Scientist: The target is a DUF982 domain-containing protein from Rhizobium.

Target sequence: MAQWWSKPVIVETRKTGDRLVISNSERAAEYMLSEWPTLEDGQAYKAAQKALQQSHDGKLEAEKAREAFLAALAEGEVFVFDE

Starting binder: SLAEVARLISAFYRNEASIEEVERAIREYESGSRYLASGKASEDEAQEIRIELFWLGIALEKYFRDNN

Modelled complex:
Amino acid sequence: MAQWWSKPVIVETRKTGDRLVISNSERAAEYMLSEWPTLEDGQAYKAAQKALQQSHDGKLEAEKAREAFLAALAEGEVFVFDE
Amino acid sequence: SLAEVARLISAFYRNEASIEEVERAIREYESGSRYLASGKASEDEAQEIRIELFWLGIALEKYFRDNN
Repeated sequence: MAQWWSKPVIVETRKTGDRLVISNSERAAEYMLSEWPTLEDGQAYKAAQKALQQSHDGKLEAEKAREAFLAALAEGEVFVFDE
Repeated sequence: SLAEVARLISAFYRNEASIEEVERAIREYESGSRYLASGKASEDEAQEIRIELFWLGIALEKYFRDNN
């Protein structure tokens, strides 16, 4: 069951000028599979993989998963839009 | 194995997964789920398998959504 984040994360897609609104761990995981600009084994990327899974299982607070996802985006230098 | 799961996920990411790869992913998902349910996995093994199943499930969900 999806746990919705109180504040979305807005990222650029592969299509220039397009943006995707990510509000839960399942959509964040899908983004990491389909839209990630490079294959990464970075520490924050791996931590986000685990955090998203833990949140999906109800074992981690949704906001903690969101924070881990943001750290991975920063590590991968993925542009995050302000609301 | 982890290497096999990673390869399958990469194929799904590139939108290049074959029907055979999809069937393998389903078998891997079911096998991992049964192993977790058996209670035989160590704590570390179980954690790793849960992560693998989560990502495999996301990839399969995307595949079925994309192919209706």

Every structure and every change in binding described here is predicted rather than measured.

What does the binder mutation A59K do?

Colleague: Predicted binding is weaker, so the starting design remains the incumbent. Ala59, in the binder's third helix, just grazes the target's Leu33. With lysine there, the binder has no reliable pose. A long, charged side chain may be a poor neighbour for that leucine.

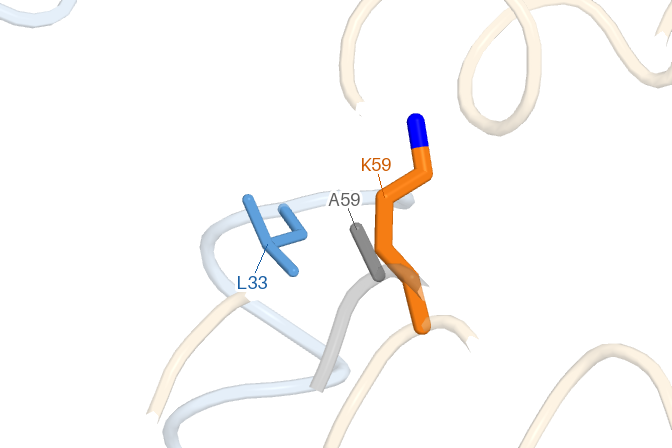
A59K beside target Leu33, with the old side chain in gray, the new one in orange and the target in blue. Only one of the repeated predictions is pictured each time, with dashes for its possible hydrogen bonds; the text goes by what most predictions agree on, which may be fewer bonds.

Scientist: What about K62N, a turn along the same helix?

Colleague: It also weakens predicted binding and is dropped. Lys62 rests against the target's Ser34. Asparagine is shorter and uncharged, so it may lose that contact, though the variant's placement is too uncertain to tell.

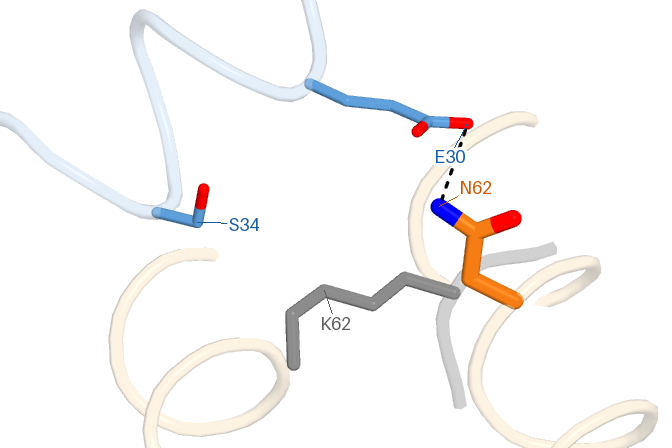
K62N with target Glu30 and Ser34.

Scientist: How does Y13V+R65K fare?

Colleague: Predicted binding is about the same, and the incumbent stays. In the first helix, Tyr13 lies against target Leu33 and Ser34, while valine meets Leu33 and Thr38. In the third, Lys65 keeps arginine's salt bridge to target Glu30 and its proximity to the target's like-charged Arg27. Binder Trp55 also loses touch with target Leu52. The trial cannot separate the two mutations.

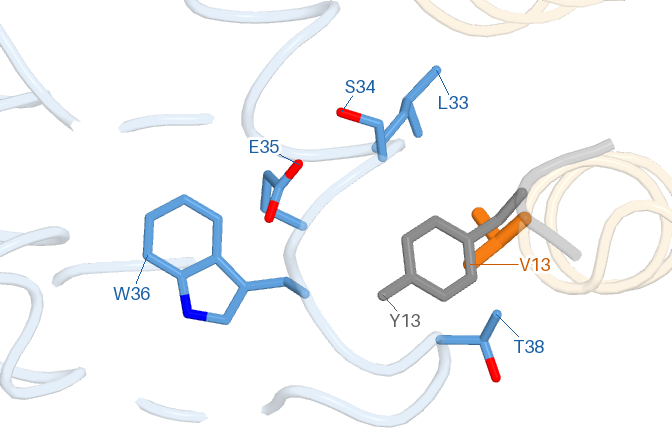
Y13V with target Leu33, Ser34, Glu35, Trp36 and Thr38.

Scientist: And F54E, in the third helix?

Colleague: Predicted binding is far weaker, so phenylalanine stays. Its ring sits among the target's Ala29, Leu52, Gln53 and His56, whereas the glutamate variant cannot be placed with confidence. Putting a charge against alanine and leucine probably sacrifices hydrophobic packing and strips water from the carboxylate.

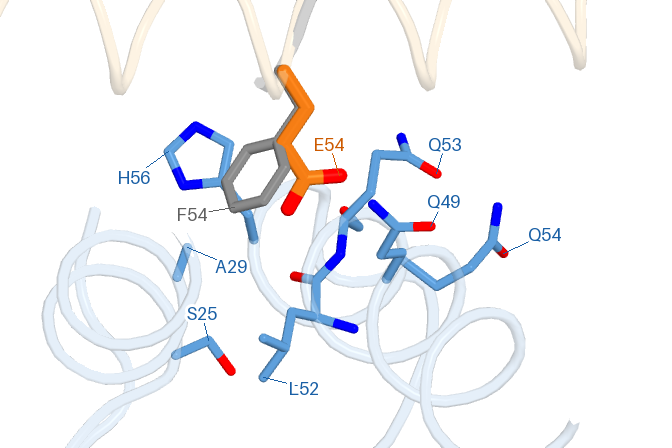
F54E laid onto the earlier design's pose, with target residues including Ala29, Leu52, Gln53 and His56.

Scientist: What happens with R65Y?

Colleague: There is no real change in predicted binding, and Arg65 is retained. Tyrosine makes no lasting target contact, giving up both the salt bridge to target Glu30 and the repulsion from target Arg27. Those effects may cancel, or both may be small.

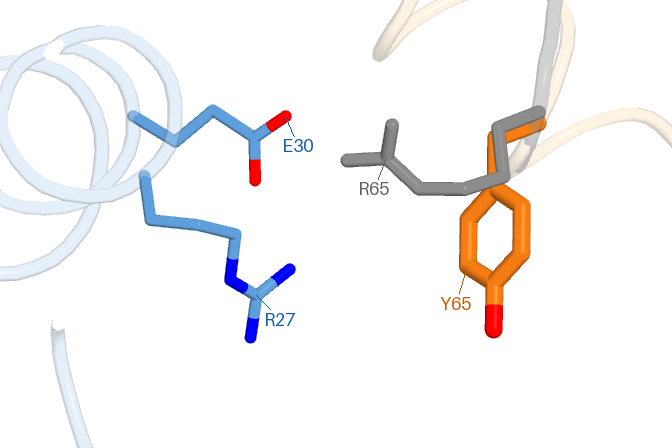
R65Y with target Arg27 and Glu30.

Scientist: What does I58W do?

Colleague: It makes predicted binding much weaker and is discarded. Ile58, a turn from the binder's Phe54, fits against target Glu26, Ala29, Glu30 and Leu33. Tryptophan leaves no dependable pose, perhaps because its large ring system cannot fit between the binder and target helices.

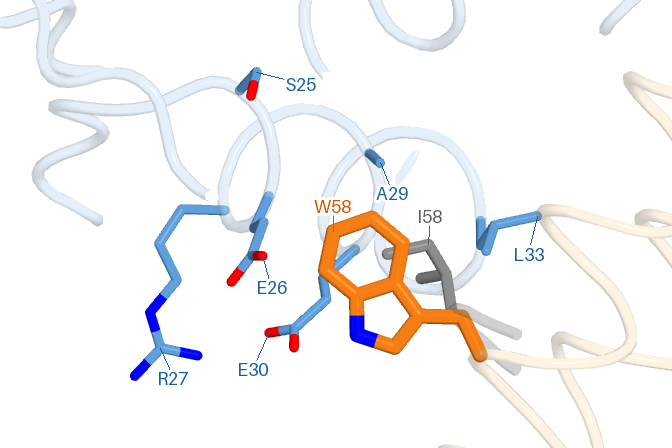
I58W among target residues including Glu26, Ala29, Glu30 and Leu33.

Scientist: How about N15G, in a binder loop?

Colleague: Predicted binding holds level, so the incumbent stands. Neither asparagine nor glycine has a steady contact with the target, and any flexibility glycine adds appears to matter little.

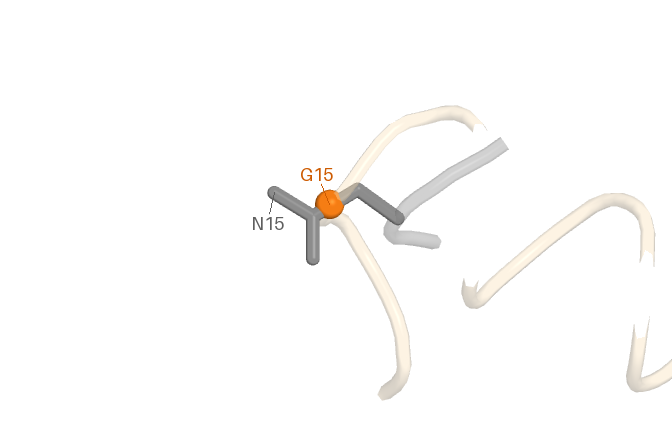
N15G, with no target residue near enough to draw.

Scientist: What comes of A59Y+R65H?

Colleague: The pair gives weaker predicted binding and is left behind. The incumbent has Ala59 brushing target Leu33 and Arg65 paired with target Glu30, but the variant's contacts are unclear because its pose is uncertain. Bulk at binder position 59 is a plausible cause, since lysine also hurts there and position 65 tolerates other replacements, but neither mutation is isolated.

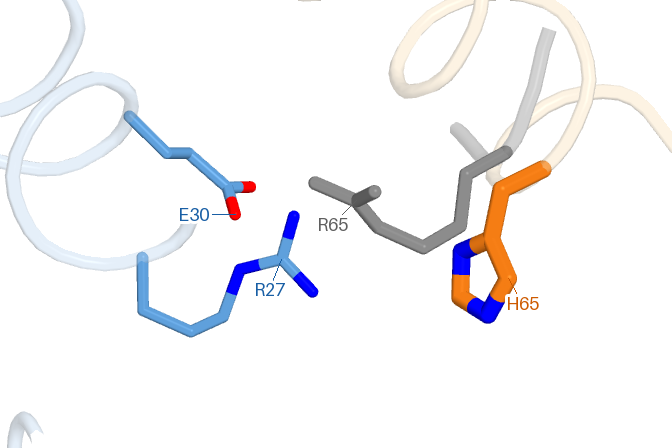
R65H with target Arg27 and Glu30.

Scientist: And W55F, in the third helix?

Colleague: Predicted binding is stronger, making this the new incumbent. Trp55 contacts target Ala29, Met32, Leu33, Gln49 and Leu52, and hydrogen-bonds to the Gln49 backbone. Phenylalanine keeps Ala29, Leu33 and Gln49 but cannot make that bond. Meanwhile, binder Gln47 gains contact with target Lys50, and binder Arg50 with target Gln53. The smaller ring may let the helix settle more comfortably while still covering hydrophobic surface.

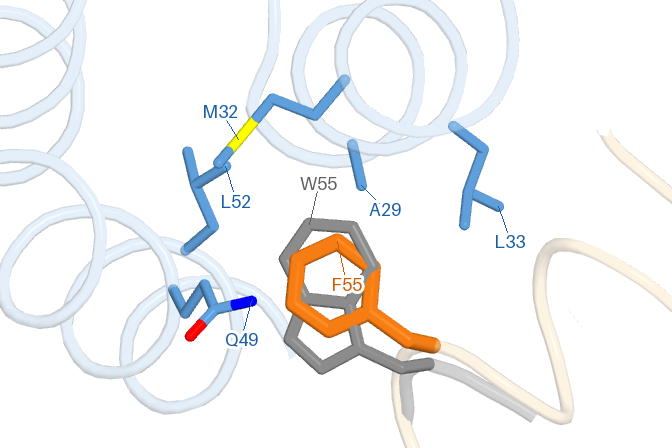
W55F with target Ala29, Met32, Leu33, Gln49 and Leu52.

Scientist: With Phe55 in place, what does E52L do?

Colleague: It leaves predicted binding essentially unchanged and is not kept. Although binder position 52 is on the third helix, neither glutamate nor leucine engages the target consistently. The added hydrophobic surface seems to have no partner.

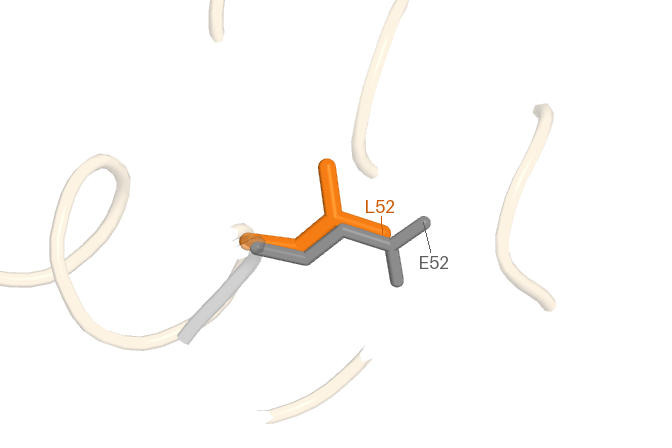
E52L, with no target residue within drawing range.

Scientist: What about F54I?

Colleague: Much weaker binding is predicted, and the incumbent stays. Phe54 still lies against target Ala29, Leu52, Gln53 and His56, while isoleucine yields no trustworthy arrangement. Hydrophobicity alone therefore seems insufficient: a branched side chain probably cannot reproduce the ring's reach and flat face.

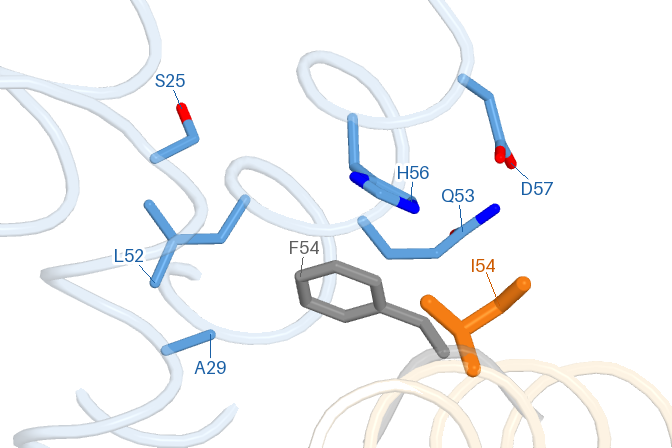
F54I with target residues including Ala29, Leu52, Gln53 and His56.

Scientist: How does A6M+I9A, in the first helix, turn out?

Colleague: Predicted binding is stronger, and both mutations join the incumbent. Ala6 has no stable target contact, but methionine reaches target Leu33, which binder position 9 still touches as alanine. Binder Leu2 also picks up target Gln49. Binder Ile58 loses target Glu30, and binder Arg65 loses both its salt bridge to Glu30 and its proximity to target Arg27. Moving bulk along the helix may improve the fit around Leu33, but the credit belongs to the pair.

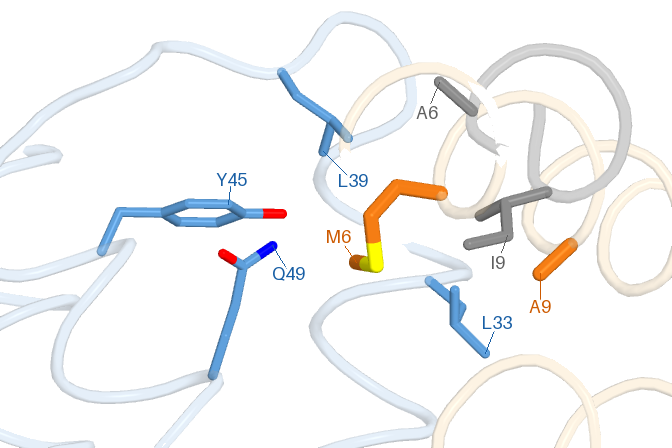
A6M+I9A with target Leu33, Leu39, Tyr45 and Gln49.

Scientist: What does F54T do on that background?

Colleague: Predicted binding weakens, so Phe54 is kept. Threonine still touches target Gln53 and His56 but loses Ala29 and Leu52, suggesting that it is too short for the hydrophobic part of the site. Binder Ile58 also loses target Leu33, and binder Glu61 comes near the like-charged target Glu26.

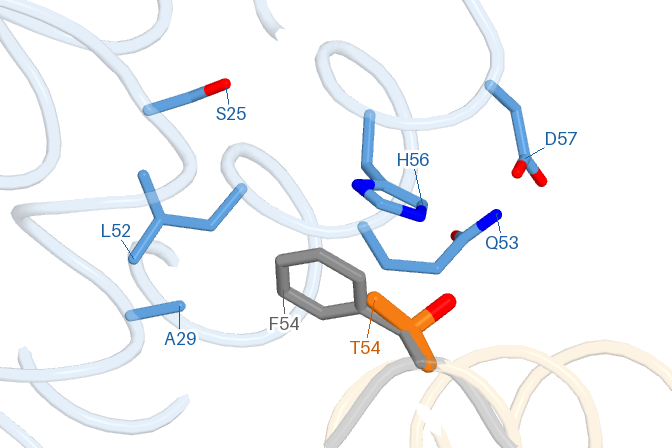
F54T with target residues including Ala29, Leu52, Gln53 and His56.

Scientist: And I58S?

Colleague: This strengthens predicted binding and becomes the incumbent. Ile58 at this stage presses against target Glu26 and Leu33, whereas serine only skims Glu30 and Leu33. The contacts alone do not explain the gain. Taken with the tryptophan result, it suggests that space is tight here, and a small polar group may also sit more easily beside the target's glutamates.

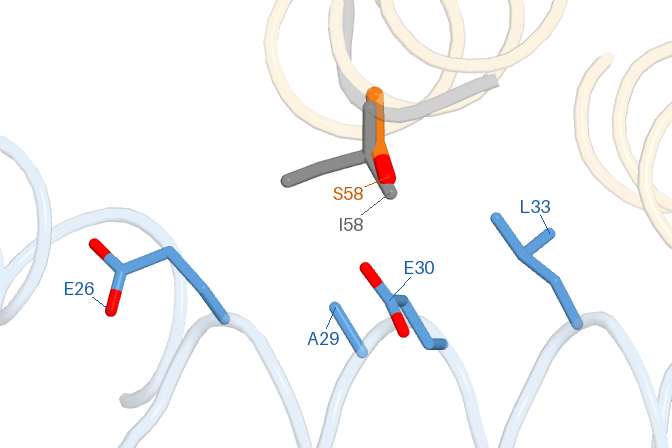
I58S with target Glu26, Ala29, Glu30 and Leu33.

Scientist: What is the effect of A9L?

Colleague: Predicted binding becomes far weaker, so Ala9 stays. Both side chains contact target Leu33, which leaves the size of the loss unexplained. The starting design accommodates isoleucine here, but with alanine at binder position 6. With Met6 also against Leu33, leucine may crowd the interface.

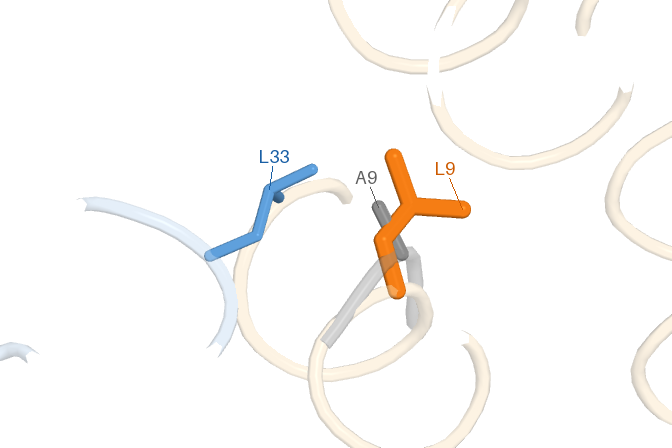
A9L beside target Leu33.

Scientist: How about F12V, also in the first helix?

Colleague: Stronger binding is predicted, and Val12 is carried forward. Neither phenylalanine nor valine contacts the target steadily, so the effect is probably indirect, perhaps through how the binder's helices sit together. Binder Ser10 gains a hydrogen bond to the backbone of target Leu33, binder Arg14 meets target Ser34, and binder Phe55 reaches target Met32. The binder's Ala9 loses its contact with Leu33.

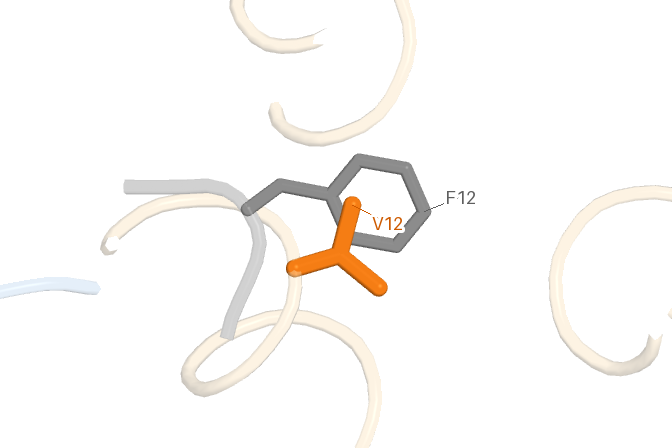
F12V, with no target residue close enough to show.

Scientist: What does F54Q give?

Colleague: Far weaker predicted binding, leaving the incumbent in place. Without the ring against target Ala29, Leu52, Gln53 and His56, no convincing pose emerges. Glutamine is neutral, so charge is unlikely to be the whole problem with glutamate earlier. A flexible polar side chain seems a poor match either way.

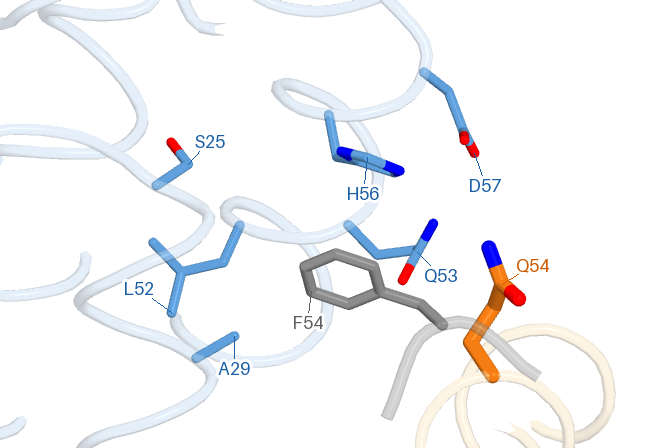
F54Q with target residues including Ala29, Leu52, Gln53 and His56.

Scientist: And F54Y?

Colleague: Predicted binding is weaker, and the mutation is not adopted. Tyrosine meets the same target residues, Ala29, Leu52, Gln53 and His56, so no lost contact accounts for it. Its hydroxyl may be cramped, or partly buried without a hydrogen-bond partner.

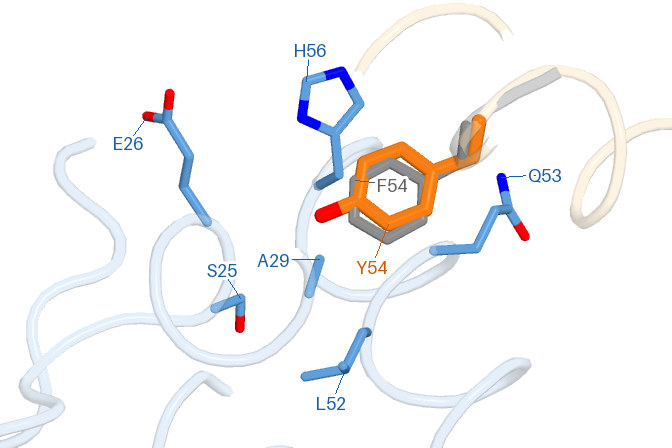
F54Y with target residues including Ala29, Leu52, Gln53 and His56.

Scientist: Which design ranks best overall?

Colleague: The one carrying A6M+I9A+F12V+W55F+I58S. Its predicted binding is far stronger than the starting design's, and its interface is modelled with confidence.

Its sequence: SLAEVMRLASAVYRNEASIEEVERAIREYESGSRYLASGKASEDEAQEIRIELFFLGSALEKYFRDNN

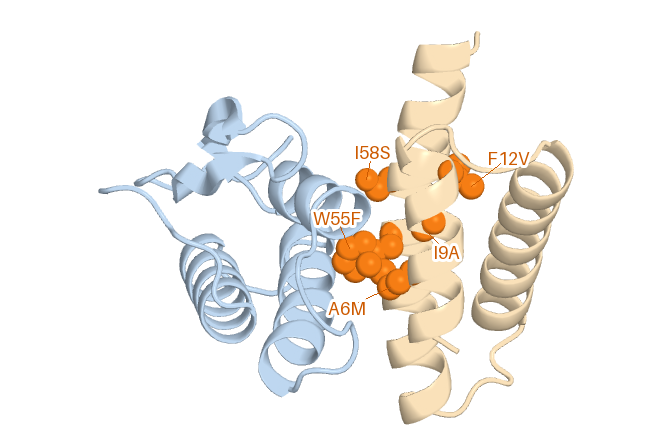
The whole final complex, with the target in pale blue, the binder in pale orange and the side chains that differ from the start as orange spheres.

Scientist: What does this target want from a binder?

Colleague: The predictions favor two phenylalanines on the binder's third helix, set against the target's helical surface. Phe54 covers target Ala29, Leu52, Gln53 and His56, and outranks every replacement tried. Phe55 covers target Ala29, Met32, Leu33 and Gln49, and is preferred to tryptophan. Beside them, binder Ile51 lies against target Gln49, Lys50 and Gln53, and binder Gln47 hydrogen-bonds to Lys50, though no trial varies those two positions.

On the first helix, the favored design surrounds target Leu33 with the binder's hydrophobic Met6, hydrogen-bonding Ser10 and aromatic Tyr13. Binder Leu2 and Arg14 flank them, meeting target Gln49 and Ser34 respectively. Nearby binder positions do best with smaller side chains: alanine at 9 alongside Met6, valine at 12, serine at 58 and alanine at 59.

The predictions argue against replacing the binder's Phe54, adding bulk at positions 9, 58 or 59, or exchanging Lys62 for asparagine. The changes tried alone at 15, 52 and 65 make little difference. Overall, they favor well-fitted hydrophobic side chains around target Ala29, Leu33 and Leu52, with neighbours small enough to leave them room.